The starting design is a 79-residue minibinder against allophycocyanin subunit alpha-B from Nostoc sp.

Target sequence: TVISQVILQADDELRYPSSGELKSISDFLQTGVQRTRIVATLAENEKKIVQEATKQLWQKRPDFIAPGGNAYGERQRALCIRDFGWYLRLITYGVLAGDIEPIEKIGIIGVREMYNSLGVPVPGMVEAINSLKKASLDLLSSEDAAAAAPYFDYIIQAMS

Starting binder: QKPRLFFLADLLRAKQLAKQASDEGIREIFDIFKDVAGGNEKRALKAYKLFEIKNPPENPKARRIMERIYEEKKRELEQ

The binder's opening loop rests L5 against target F64 and C80, and F6 against target F84 and M125. Its first helix meets target D83, W86, Y87 and M114, while its second and third gather around target L118. Binder D10 and D35 form salt bridges with target R82 and R75, respectively.

All structures and effects here come from comparing computed models, not from measurement. Each mutant is built on, and compared with, the best design so far.

## Mutant 1

Is F6G/A9G likely to strengthen binding?

Prediction: No, it probably weakens it. Binder F6 gives up a largely hydrophobic pocket that includes target C80, F84 and M125. Binder G9 keeps its backbone hydrogen bond to target D83 but loses alanine's contact with target R82 and W86. The lost packing may go uncompensated in this setting. The starting design stays.

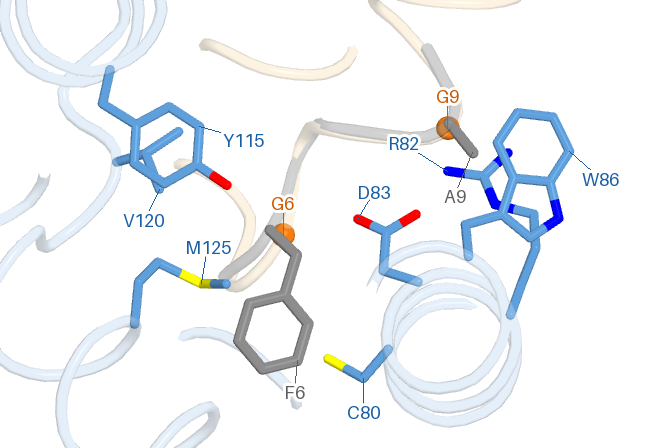
F6G/A9G near target C80, D83, W86 and M125, with old side chains gray, new ones orange and target residues blue. Dashes in these pictures mark polar contacts in a single prediction; the description keeps to bonds found in a majority of the models.

## Mutant 2

Does P3L/D10W make the binder bind the target better?

Prediction: No, it binds far worse. Binder P3 had a backbone hydrogen bond to target N70, and D10 paired with target R82. Tryptophan cannot supply that charge, but the mutant cannot be placed reliably, so the cause is uncertain.

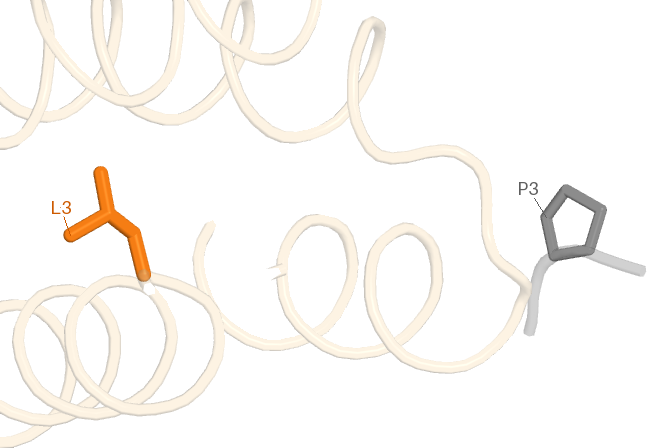
P3L, with the old binder laid onto the new pose and no target residue near enough to draw.

## Mutant 3

Does L8F/D35E help or harm binding?

Prediction: It helps greatly. In the first helix, binder F8 keeps leucine's contacts with target W86 and Y87, reaches target L90, I106 and G107, and adds a backbone hydrogen bond to target D83. Binder E35 simply preserves the salt bridge to target R75, so fuller hydrophobic packing by the ring is the likelier explanation. Both edits are carried forward.

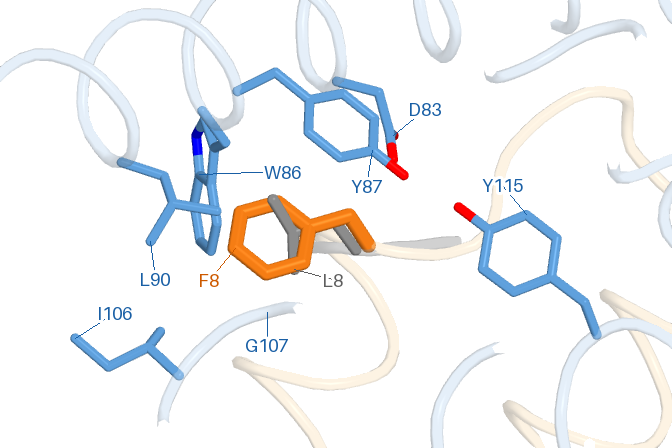
L8F among target W86, Y87, L90, I106 and G107.

## Mutant 4

Does A9M/L12P compromise recognition of the target?

Prediction: Yes, severely. Both binder positions still touch target W86, but M9 lacks alanine's backbone hydrogen bond to target D83. Proline, which has no backbone NH, may also disturb the first helix. Neither edit is kept.

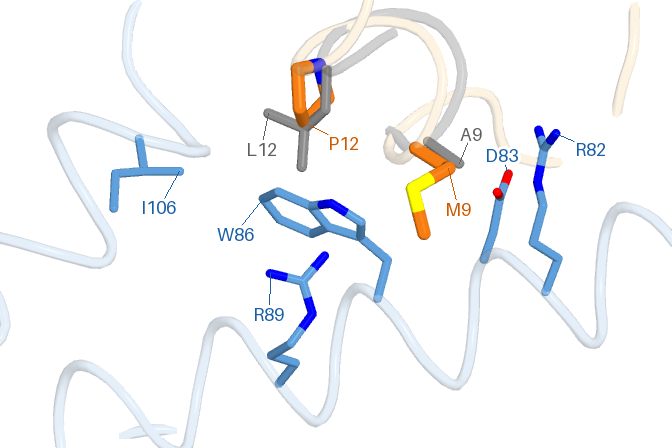
A9M/L12P beside target R82, D83 and W86.

## Mutant 5

What is the net effect of R4T/K15F on binding?

Prediction: A large net loss. Binder T4 escapes the like charges of target R75 and R82, but trades contact with target L79 for Q76. Binder F15 only grazes target I106, whose backbone accepted a hydrogen bond from the lysine. These losses may outweigh any relief from repulsion.

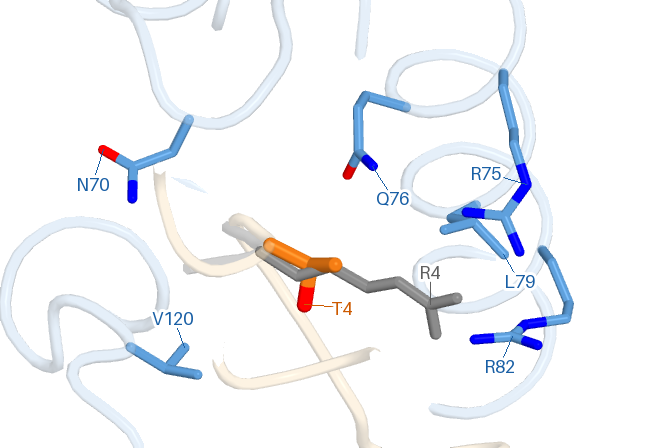
R4T near target R75, Q76, L79 and R82.

## Mutant 6

Is P3Y/F7Q/D10W/V36W likely to strengthen binding?

Prediction: No, it weakens it greatly. The edits replace the proline beside target N70, the ring against target M114 and Y115, the acid paired with target R82 and the valine on target L118. No dependable arrangement emerges for the complex, so the blame cannot be divided.

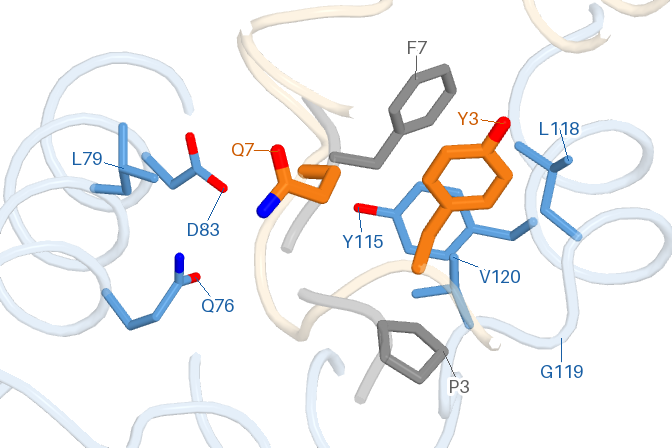
F7Q and P3Y with target Q76, Y115, L118 and V120.

## Mutant 7

Does A9G/K54Y give better binding?

Prediction: Yes, binding goes up. In the third helix, binder K54 touched only target G110, whereas Y54 also lies against target I109 and E113 and hydrogen-bonds to the latter. Binder G9 sheds contact with target R82 and W86 while retaining its backbone bond to target D83. Tyrosine's broader face may help, as may glycine's small size. Both edits enter the best design so far.

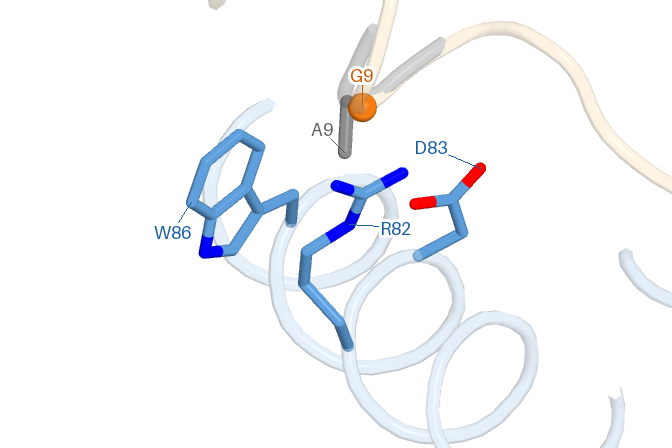
A9G beside target R82, D83 and W86.

## Mutant 8

Does F6G/L11F/E35D/I69V help or harm?

Prediction: It helps. Binder F11 extends leucine's contact with target M114 to G107 and V111. Binder G6 vacates the pocket around target F84 but makes a backbone hydrogen bond to target R82, and neighbouring L5 gains one to target N70. Binder D35 keeps the salt bridge, and position 69 has no steady target contact either way.

All four edits are carried forward. The design now holds both glycines from mutant 1, which suggests that their value depends on the surrounding residues, or that other edits cover their cost.

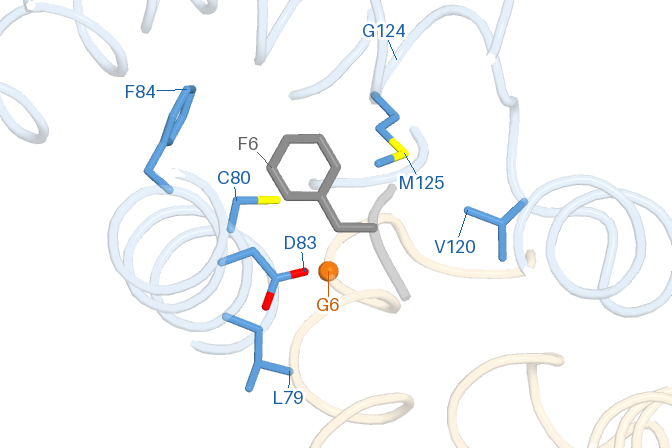
F6G with target C80, D83, F84 and M125.

## Mutant 9

Does F11L/R13V compromise recognition?

Prediction: Yes, recognition suffers. Binder L11 retains target M114 but no longer reaches G107 or V111. Binder V13 still touches target W86 and removes a like charge near target R82, so the lost ring at position 11 seems the likelier cause. The pair is dropped.

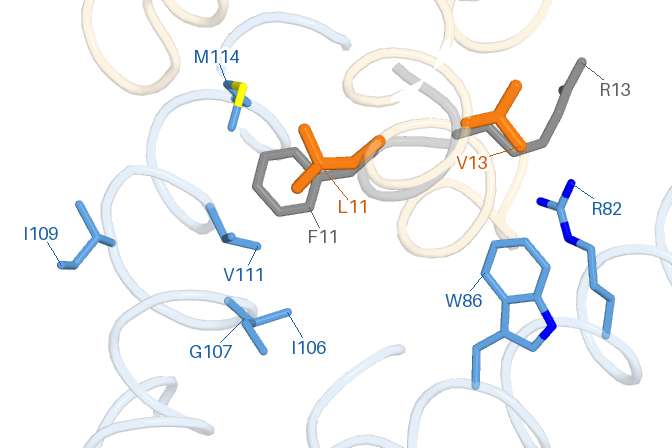
F11L/R13V near target R82, W86, G107, V111 and M114.

## Mutant 10

What happens to binding overall with P3H/G9I?

Prediction: It falls sharply. Binder H3 moves its backbone hydrogen bond from target N70 to Q76 and leaves proline's patch at target L118, G119 and V120. Binder I9 keeps the bond to target D83 and adds contact with target R82 and W86. A displaced loop, crowding at position 9, or both could be responsible.

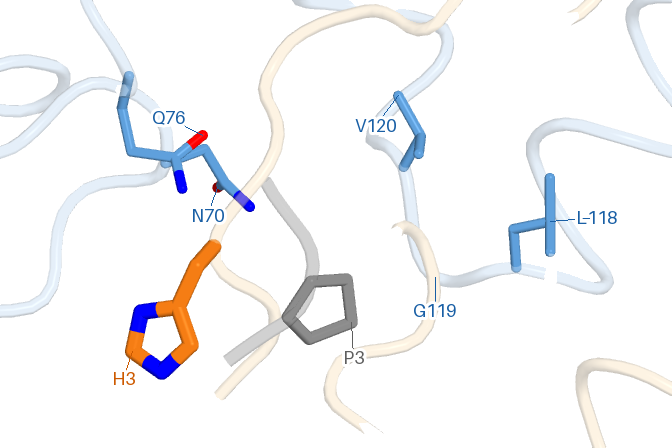
P3H with target N70, Q76, L118, G119 and V120.

## Mutant 11

Is P3W/F11V likely to tighten binding?

Prediction: No, it loosens it greatly. Binder W3 reaches target F64 and P121, previously partners of binder L5, which shifts toward target F84. Binder V11 keeps only target M114, losing G107 and V111. Tryptophan's added contacts apparently cannot offset a rearranged loop and a smaller side chain in the helix.

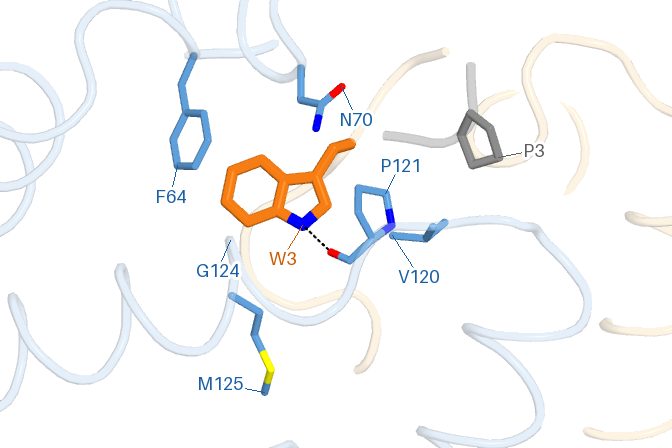
P3W near target F64, N70, P121 and M125, with the old binder laid onto the new pose.

## Mutant 12

Does L5F/D35E/E41P/A47G make the binder hold on better?

Prediction: No, binding stays about the same. Binder F5 occupies much the same site as leucine, exchanging target A71 for V120 and G124. Binder G47 swaps contact with target L118 for a backbone hydrogen bond to target S117. Binder E35 keeps the salt bridge, and position 41 stays off the interface. These look like even trades, and the best design so far is unchanged.

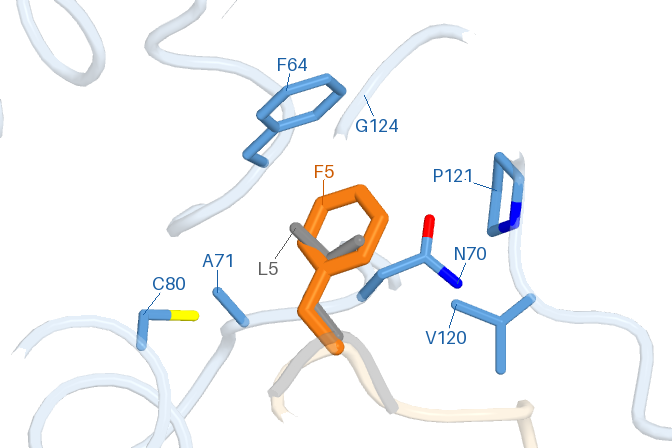
L5F among target F64, N70, C80, V120 and P121.

## Mutant 13

Put plainly, does R4Y/F8L/G9A/Q16R help or harm?

Prediction: It harms binding badly. The contacts explain little of this. Binder Y4 keeps target Q76 and L79 without arginine's repulsion, L8 has the same partners as F8, A9 adds target R82 and W86, and position 16 makes no lasting contact. Leucine may fill its site less fully, but no edit is isolated.

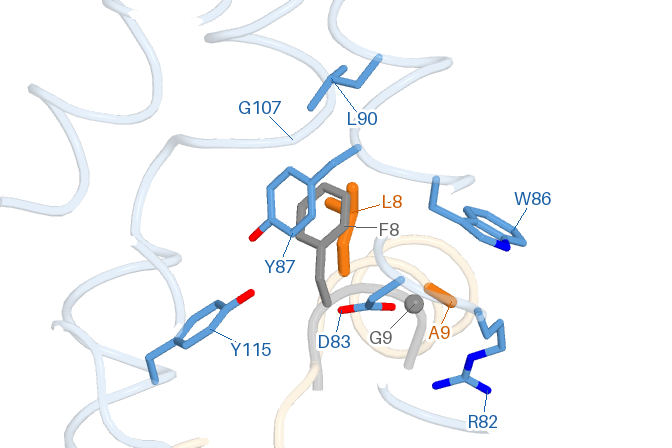
F8L/G9A beside target D83, W86, Y87 and L90.

## Mutant 14

Is recognition of the target compromised by G6F/G9M?

Prediction: Yes, heavily. Binder F6 returns to the pocket around target F84 but loses the backbone hydrogen bond to target R82. Binder M9 adds contact with target R82 and W86 and keeps its bond to target D83. Binder K2 also loses its bond to target G68, so the combined bulk may unseat the loop.

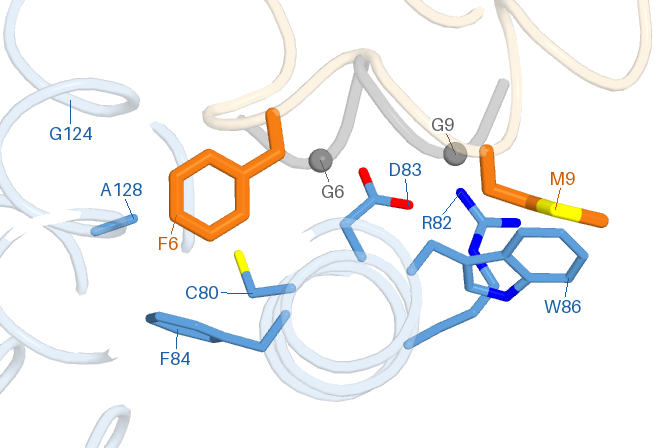
G6F/G9M with target C80, R82, D83, F84 and W86.

## Mutant 15

What is the net effect of G6F/F8L/G9P/F11L?

Prediction: A large loss in binding. Binder F6 refills its pocket, but backbone hydrogen bonds vanish from position 6 to target R82 and from positions 8 and 9 to target D83. Binder L8 also loses target W86, and L11 loses target G107 and V111. The first helix plausibly suffers in both anchoring and packing.

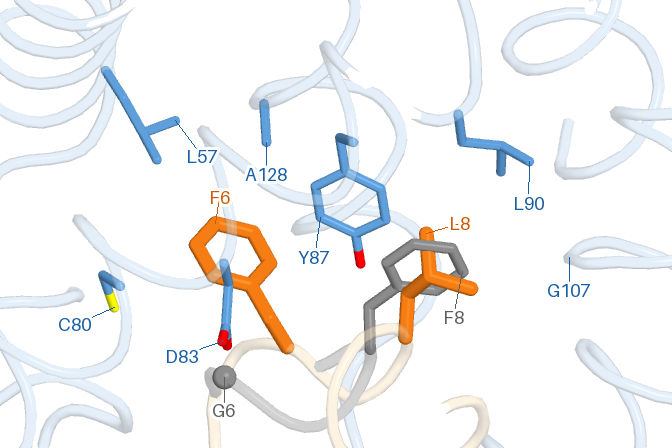
F8L and G6F near target C80, D83, Y87 and L90.

## Mutant 16

Is G9P/F11L/D23E/D35E likely to strengthen binding?

Prediction: No, it leaves it far weaker. Binder P9 touches target D83 but cannot donate glycine's backbone hydrogen bond, and binder F7 loses its bond there too. Binder L11 again reaches only target M114. Since binder E35 keeps its salt bridge and position 23 lies off the interface, the first two edits are the likelier causes.

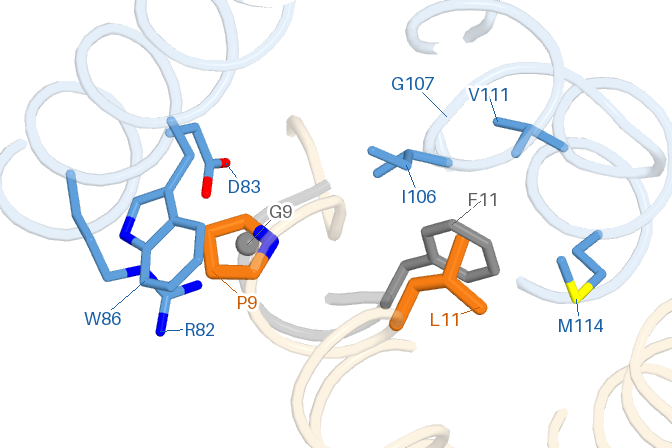
F11L and G9P with target D83, W86, V111 and M114.

## What this target wants

The best design overall is mutant 8, predicted to bind far better than the start and differing from it by F6G/L8F/A9G/L11F/K54Y/I69V.

Final binder: QKPRLGFFGDFLRAKQLAKQASDEGIREIFDIFKDVAGGNEKRALKAYKLFEIYNPPENPKARRIMERVYEEKKRELEQ

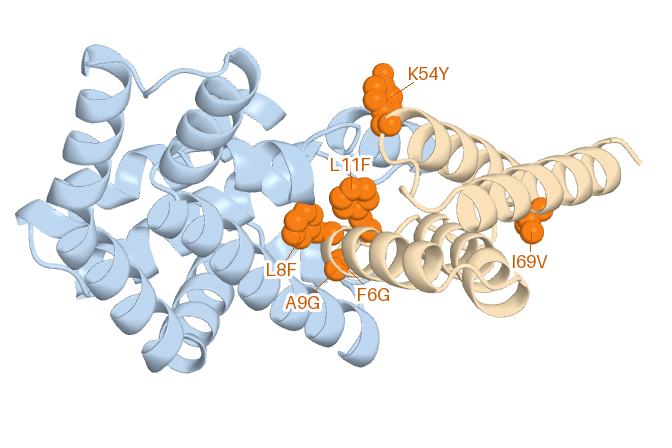
The final complex, with the target pale blue, the binder pale orange and side chains that differ from the start as orange spheres.

Because the edits came in groups, preferences at single positions are inferences. The predictions favor a first helix that offers the backbone of binder positions 7 to 9 to target D83, as suits an acid at a helix's amino end. Aromatic rings surround this anchor: binder F7 against target Y115 and L118, F8 against target W86, Y87 and L90, and F11 against target G107, V111 and M114. Alongside those rings, they favor glycine at binder positions 6 and 9, and Y54 over target I109, G110 and E113.

They also favor retaining binder P3 near target N70, R4 along target L79, D10 opposite target R82, and K15 at the backbone of target I106. Leucine or phenylalanine appears acceptable at binder position 5, as does either acid at 35. They disfavor proline within the first helix, bulky side chains at binder positions 3 and 9, and smaller ones at 8 and 11.